# Fitting an antibody to a charged face of a PPPDE domain

The site on this PPPDE domain-containing protein from Orbiliaceae posed a problem of mixed chemistry: acidic and basic side chains lay among hydrophobic ones. An antibody Fv had to cover nonpolar surface while offering partners to any charges it shielded from water. All structures and binding effects here were predicted by computation, and none was measured.

Target sequence: MTSSISLIIYNGGLFKDHWSLFIPTIGEDIGYRLHATGDLRTGFEFELIERYDLENTNRRHTKQFLSEITDVDRVIQVARQTPTPGPSLRSTSYDGPKVRLYQQRNCQDWVIDVLEALESEELVQAGTRSQVKTQS

Starting Fv: VH: QVQLVQSGAEVKKPGASVKVSCKASGYTFTDSSVNWMRQAPGQGLEWMGWIYSDESQTKYADKFQGRVTFTLDTSISTAYMELSRLRSDDTAVYYCARPGGLYIGLGYWGQGTLVTVSS VL: DVVMTQSPLSLPVTLGQPASISCRSSQSVVNNLGYNMLHWYLQKPGQSPQLLIYKASDRLSGVPDRFSGSGSGTDFTLKISRVEAEDVGVYYCMQYNKIPDTFGQGTKLEIK

Predicted structure:
Amino acid sequence: MTSSISLIIYNGGLFKDHWSLFIPTIGEDIGYRLHATGDLRTGFEFELIERYDLENTNRRHTKQFLSEITDVDRVIQVARQTPTPGPSLRSTSYDGPKVRLYQQRNCQDWVIDVLEALESEELVQAGTRSQVKTQS
Amino acid sequence: QVQLVQSGAEVKKPGASVKVSCKASGYTFTDSSVNWMRQAPGQGLEWMGWIYSDESQTKYADKFQGRVTFTLDTSISTAYMELSRLRSDDTAVYYCARPGGLYIGLGYWGQGTLVTVSS
Amino acid sequence: DVVMTQSPLSLPVTLGQPASISCRSSQSVVNNLGYNMLHWYLQKPGQSPQLLIYKASDRLSGVPDRFSGSGSGTDFTLKISRVEAEDVGVYYCMQYNKIPDTFGQGTKLEIK
Repeated sequence: MTSSISLIIYNGGLFKDHWSLFIPTIGEDIGYRLHATGDLRTGFEFELIERYDLENTNRRHTKQFLSEITDVDRVIQVARQTPTPGPSLRSTSYDGPKVRLYQQRNCQDWVIDVLEALESEELVQAGTRSQVKTQS
Repeated sequence: QVQLVQSGAEVKKPGASVKVSCKASGYTFTDSSVNWMRQAPGQGLEWMGWIYSDESQTKYADKFQGRVTFTLDTSISTAYMELSRLRSDDTAVYYCARPGGLYIGLGYWGQGTLVTVSS
Repeated sequence: DVVMTQSPLSLPVTLGQPASISCRSSQSVVNNLGYNMLHWYLQKPGQSPQLLIYKASDRLSGVPDRFSGSGSGTDFTLKISRVEAEDVGVYYCMQYNKIPDTFGQGTKLEIK
């Protein structure tokens, strides 16, 4: 049985867009949403939403097909095992080293890391990771 | 161990509203939907809808659209179901539940909250 | 909506004898991944429903192996190989493939 994985891009306005991965389970618009949730100050954590409804969100978004997939369980496992970014933005009262902007990792970087891992295990089509480029 | 503990029984008059709480423990509250079902006396189970913490995304069964509201308070890991304009046929045990894992369906259920609507 | 139809609705059984419950859906419950999203619950007297079988045939951890599920597409069966006193209650099938989630009418299993 063949399914798909897509990138969902939520408009960030003045900030970088938020990214998530989407695997449909009911029709084309309801399914698993996988992302790293959080922010640069607190760090990010993996979240999977089982029956996320793309048509029932108030957030402006676009959907980009990435690849067909056949082993959905392994894809989810790889995503769950992929480290999420830790905190990288510190308060102004902290006098220690600051992480530079180009070194700060966010939810987009997590998606890239997941796609690299999926491609290395041949769980997605070759070239899937190169379809997307983070906002630097 | 996953637990869902619901608020106690309620008696209401027709036209009133009821708000049932469902406190979760034993898992990361934001990782799963909270689903609501009800069971009228001597009847089967009826799905009312779900809520996720992300964007407070809700889905309501058509029958309840316009009368039911689901909310969350993530700071205390608690979901709420509010049903308005109560009628006598809303008398039921109301359950919250969450999925048991991928593909498993509704694996964890609260103990139920009896709501009685009588004049 | 997917209509779930159970039979029988009342099932008196002698202790130690087998029991069989049928569930039929008005539409296929096979999801995009090819899984039968058909689940079986037991509601014991005075309790909330408890999941027994998911994906038509997979037993939840801790469920005795005398419970087995089978079927695909629209026709499903729950079997209890040897009924015990603790098996008394109402059994529901539920489809978890289409929204709204829907349940069968229930089958009340009693010891005669």

Numbering ran sequentially along each chain. Antibody residues are marked VH or VL, and unmarked residues belong to the target. Each step was made on the running best and compared with it.

## CDR-H2 and CDR-L1 at the target's loops

Step 1 combined VH W50E with VH K59Y, and predicted affinity fell sharply. The tryptophan had rested against R51, and the lysine had formed a salt bridge with D53. The variant could not be placed reliably on the target, so losing these contacts was only a plausible cause.

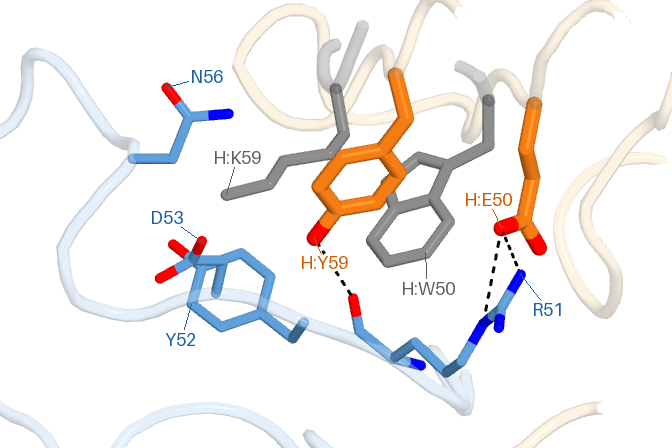
VH W50E and VH K59Y near R51 and D53, with old side chains gray, new ones orange and target residues blue. Here and below, any dashes link polar atoms that lie close in one sampled model; the description keeps to bonds found in a majority of the models.

In step 2, VH Y52N and VH G101I raised predicted affinity and were carried forward. The smaller asparagine still met I49 and hydrogen-bonded to the R51 backbone, while the isoleucine only grazed R80. Elsewhere, VH S53 gained a hydrogen bond to E47, VL K55 paired with D73, and VH D31 no longer sat near the like-charged E47. These shifts may have outweighed the losses, including the VH K59 salt bridge.

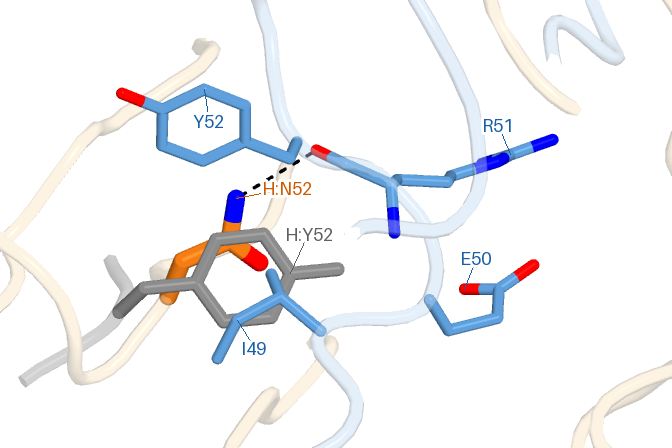
VH Y52N beside I49, E50 and R51.

Step 3, VH N52Q with VL L33M, was expected to reduce affinity. Glutamine reproduced the asparagine's contacts, and methionine added Y32 to the leucine's partners, T25 and V72. The contacts did not explain the decline.

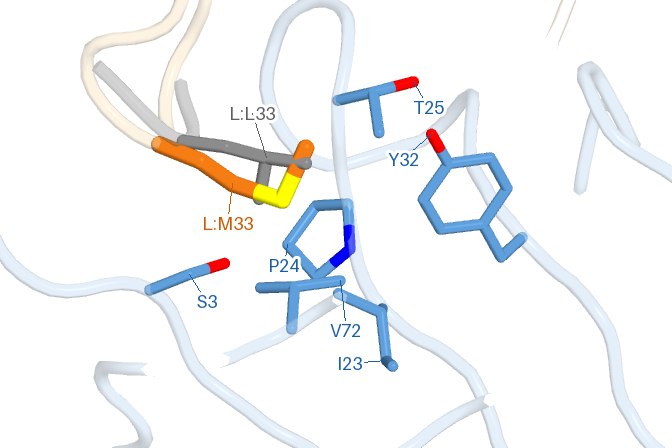
VL L33M among T25, Y32 and V72.

## The VH loops along the F46–I49 strand

With VH T30H and VH Y103E in step 4, predicted affinity fell. Histidine extended the threonine's contacts to E45 and E47. Glutamate, however, found no stable partner where tyrosine had lain against Y32, L48 and R80. An unpaired charge may have been costly, although neither substitution was tested alone.

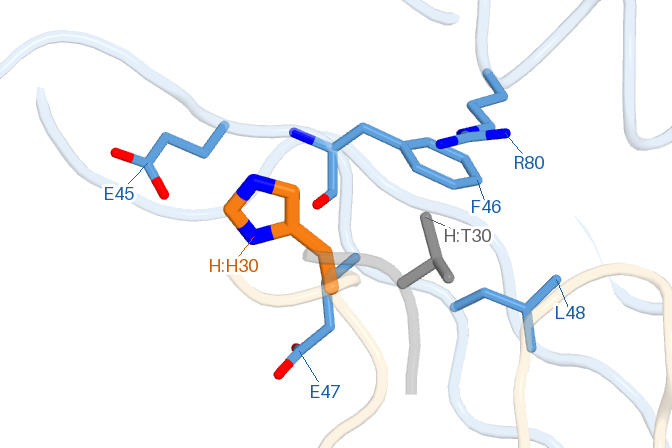
VH T30H alongside E45, F46, E47 and L48.

Step 5 introduced VH D54Y and VH E55D, and predicted affinity dropped steeply. VH D54 had formed salt bridges with R33 and R59, and VH E55 with R59. No dependable model of the new complex emerged, but removing one carboxylate and shortening the other's reach could have disrupted this network.

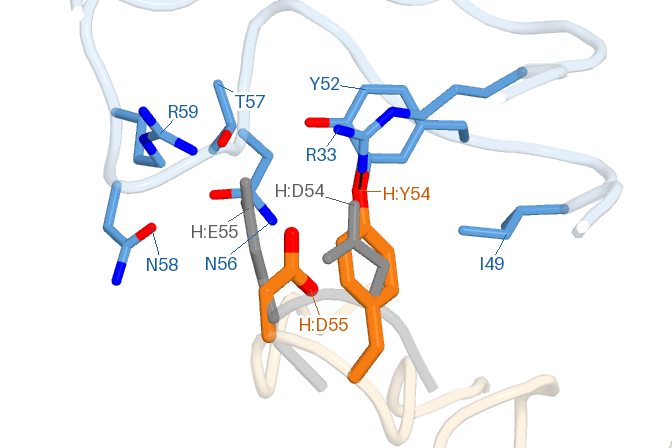
VH D54Y and VH E55D near R33, T57 and R59.

Step 6, VH F29Y with VH T30D, was expected to enhance affinity and became the running best. Phenylalanine had made no lasting contact, whereas tyrosine, with its added hydroxyl, lay against E50 and hydrogen-bonded to it. Aspartate gave up the threonine's backbone bond to L48 but touched F46 and L48 and formed a salt bridge with R80. Either new polar pairing could have contributed.

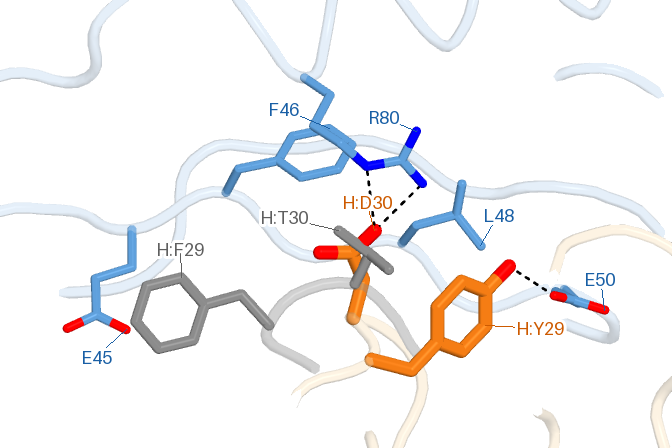
VH F29Y and VH T30D with F46, L48, E50 and R80.

Predicted affinity fell sharply in step 7, with VH D54N and VL D101E. Asparagine replaced the salt bridge to R33 with a hydrogen bond, while the longer glutamate preserved the bridge to R51. Because asparagine is close to aspartate in size, the result suggested that charge mattered beside R33, though the extra length at VL 101 could also have hurt.

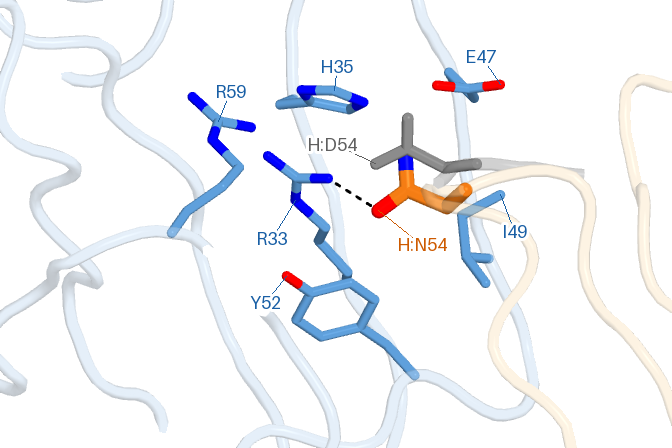
VH D54N beside R33, I49 and Y52.

## CDR-H3 and its neighbors around Y32 and E50

In step 8, VH Y29W and VL Y96A lowered predicted affinity. Tryptophan lost the tyrosine's hold on E50, and alanine only brushed R51, where an aromatic ring had rested. Such rings suit the flat, charged end of arginine, so either loss could have mattered.

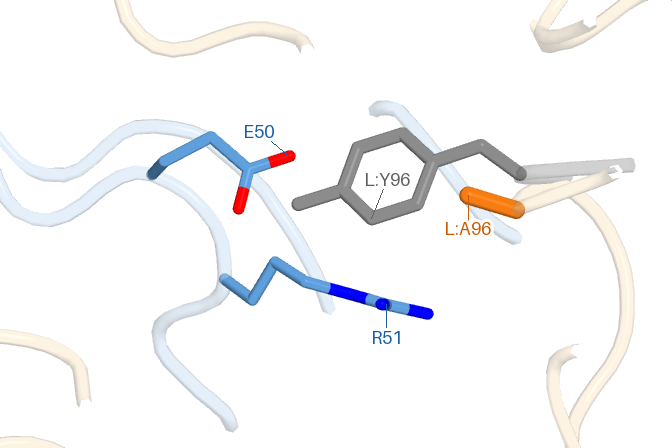
VL Y96A next to E50 and R51.

Step 9 paired VH P99Q with VH L102V and was expected to reduce affinity. Glutamine made fuller contact with E50 than proline had, but valine lost the leucine's contacts with Y32, E50 and I76. Being one carbon shorter, it probably could not reach this largely hydrophobic patch.

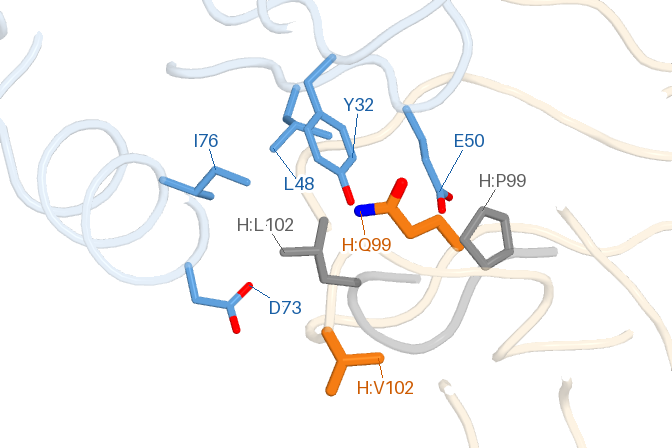
VH P99Q and VH L102V near Y32, E50 and I76.

VH Y103R and VL Y35P, in step 10, brought a large fall in predicted affinity. Arginine formed a salt bridge with D73 in place of the tyrosine's hydrogen bond and lost its packing against Y32. Proline removed a faint contact with D73, and VH D31 let go of I49 and E50. The new bridge apparently could not offset these changes, and proline may also have strained its loop.

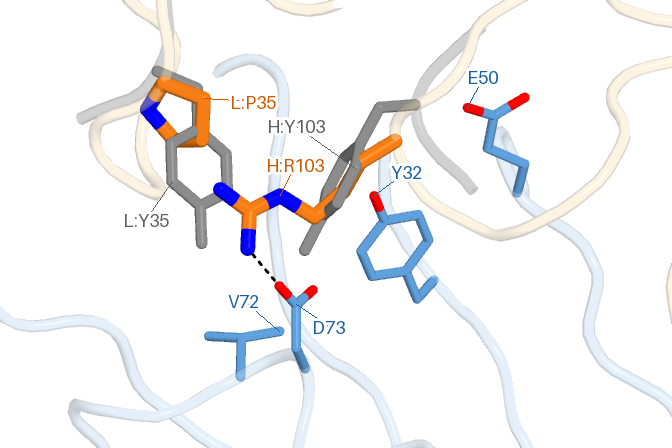
VH Y103R and VL Y35P with Y32, V72 and D73.

Step 11 tried VH Y29K with VH L102I, and predicted affinity declined. Despite its positive charge, lysine did not take over the tyrosine's bond to E50 and merely skimmed E45, F46 and E47. Isoleucine, like valine, lost the leucine's contacts, suggesting that branching next to the backbone suited this position poorly.

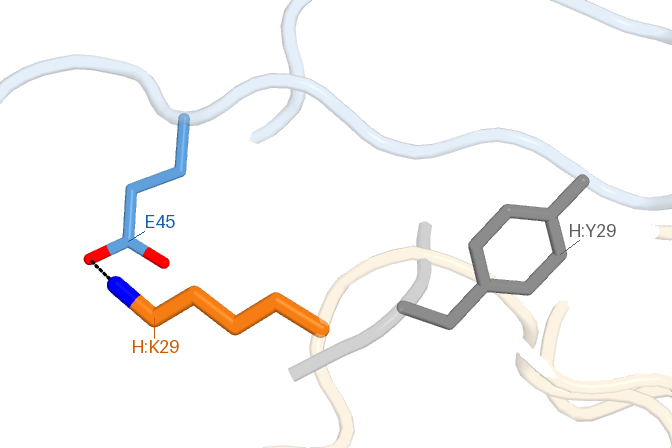
VH Y29K near E45, with the old binder superimposed on the new pose.

Step 12, VH S33W with VL N97W, was expected to reduce affinity greatly. Serine had lightly touched I49, and asparagine I26 and R51. Two bulky rings may have crowded the interface, but the variant's placement was too uncertain to show this.

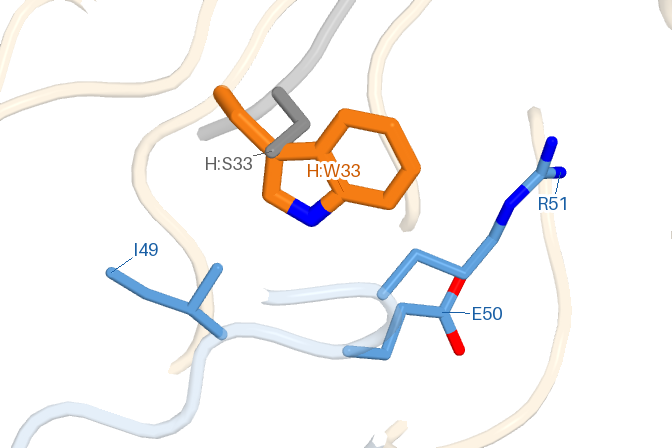
VH S33W beside I49, E50 and R51.

With VH I101G and VH Y103G in step 13, predicted affinity rose, giving a new running best. VH 101 returned to its starting glycine and, like the isoleucine, only grazed E50. VH G103 gave up the tyrosine's contacts with Y32 and D73 but hydrogen-bonded to E50 through its own backbone, while VH N35 gained a bond to R51. Glycine's flexibility may have let the loop settle more favorably.

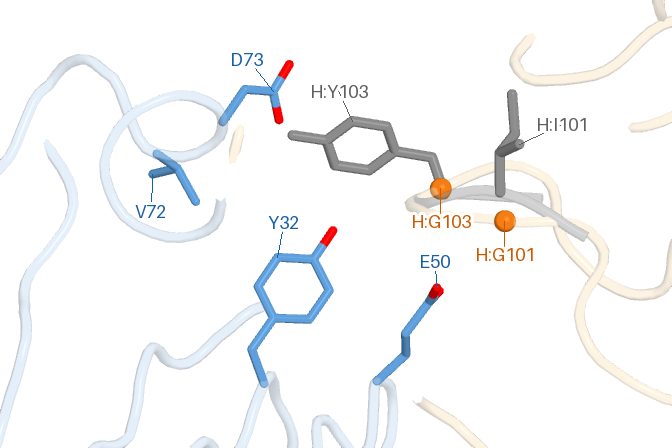
VH I101G and VH Y103G near Y32, E50 and D73.

## Around the target's arginines

Step 14 made VH E55D and VH Q57K, and predicted affinity fell. Aspartate lost the glutamate's salt bridge with R59 and its hydrogen bond to T57, consistent with a need for length as well as charge. Lysine lost the glutamine's bonds to the backbone of D53 and N56, which offered a second possible cause.

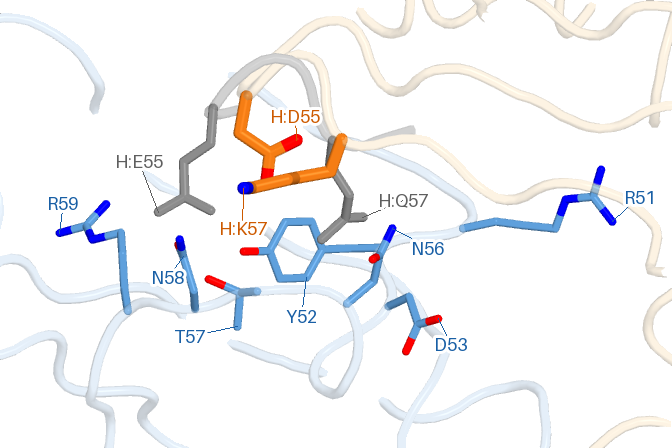
VH E55D and VH Q57K along D53, N56, T57 and R59.

In step 15, VH S33W and VH L102P lowered predicted affinity markedly. Tryptophan reached E50 and R51, and proline kept the leucine's contacts with Y32 and I76 while adding L48. Yet VH Y29 lost its hold on E50, perhaps displaced by the new ring. Both variants containing VH W33 thus fared badly, though neither isolated it.

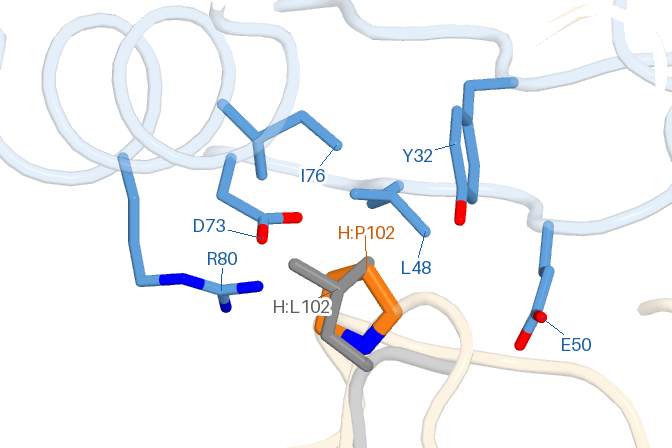
VH L102P among Y32, L48 and I76.

Step 16, VL G34I with VL D101W, was expected to reduce affinity substantially. Isoleucine firmed up a marginal contact with M1. Tryptophan lay against I26 and R51 but could not replace the aspartate's salt bridge, and the bond from VH N35 to R51 also vanished. Covering an arginine while removing its countercharge was a likely penalty.

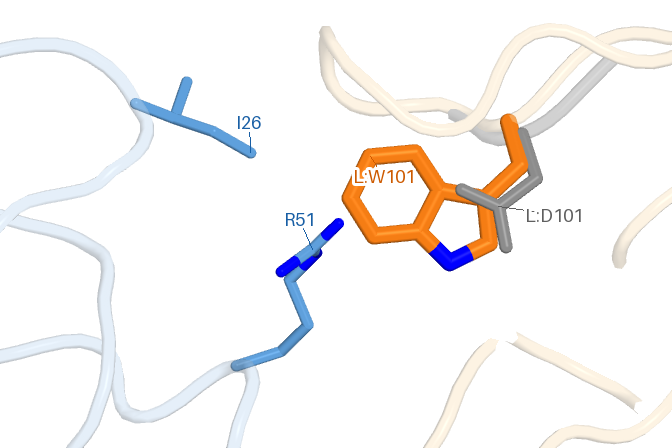
VL D101W beside I26 and R51.

Predicted affinity dropped steeply with VH D30W and VH D31R in step 17. Arginine gained a salt bridge with E47, but tryptophan lost the one with R80 and scarcely reached L48. The hydrogen bonds from VH Y29 to E50 and from VH N35 to R51 disappeared too, so the local gain seemed to be outweighed by wider disruption.

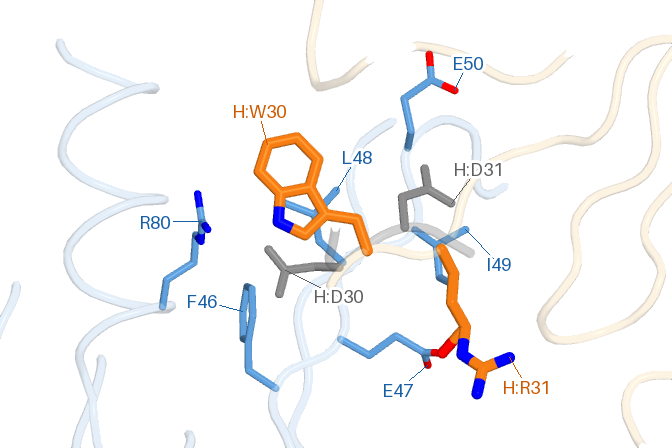
VH D30W and VH D31R with E47, L48, E50 and R80.

## The interface as a whole

The best design came from step 13, with predicted affinity far above that of the start. Its net substitutions were VH F29Y, VH T30D, VH Y52N and VH Y103G.

Final Fv: VH: QVQLVQSGAEVKKPGASVKVSCKASGYTYDDSSVNWMRQAPGQGLEWMGWINSDESQTKYADKFQGRVTFTLDTSISTAYMELSRLRSDDTAVYYCARPGGLGIGLGYWGQGTLVTVSS VL: DVVMTQSPLSLPVTLGQPASISCRSSQSVVNNLGYNMLHWYLQKPGQSPQLLIYKASDRLSGVPDRFSGSGSGTDFTLKISRVEAEDVGVYYCMQYNKIPDTFGQGTKLEIK

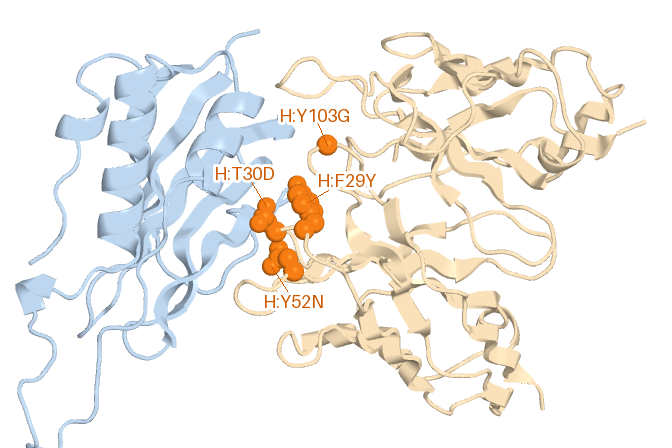
The final complex, with the target pale blue, the binder pale orange and side chains differing from the start as orange spheres.

The predictions favored a binder that met the target's arginines with well-placed acids: VH D30 at R80, VH D54 at R33, VH E55 at R59 and VL D101 at R51. Around R51 they also favored the aromatic rings of VH W50 and VL Y96. E50 was served by hydrogen bonds from VH Y29 and the backbone of VH G103, and the backbone of D53 and N56 by the neutral VH Q57. A compact asparagine suited VH 52 beside I49, leucine suited VH 102 against Y32 and I76, and VL N32 and VL L33 held the region around T25.

Because the substitutions came in pairs, each preference remained an inference. Taken together, the predictions argued against neutralizing or resizing those acids, placing tryptophan at VH 33, using valine or isoleucine at VH 102, and gaining a new contact at the expense of the polar network around E50 and R51.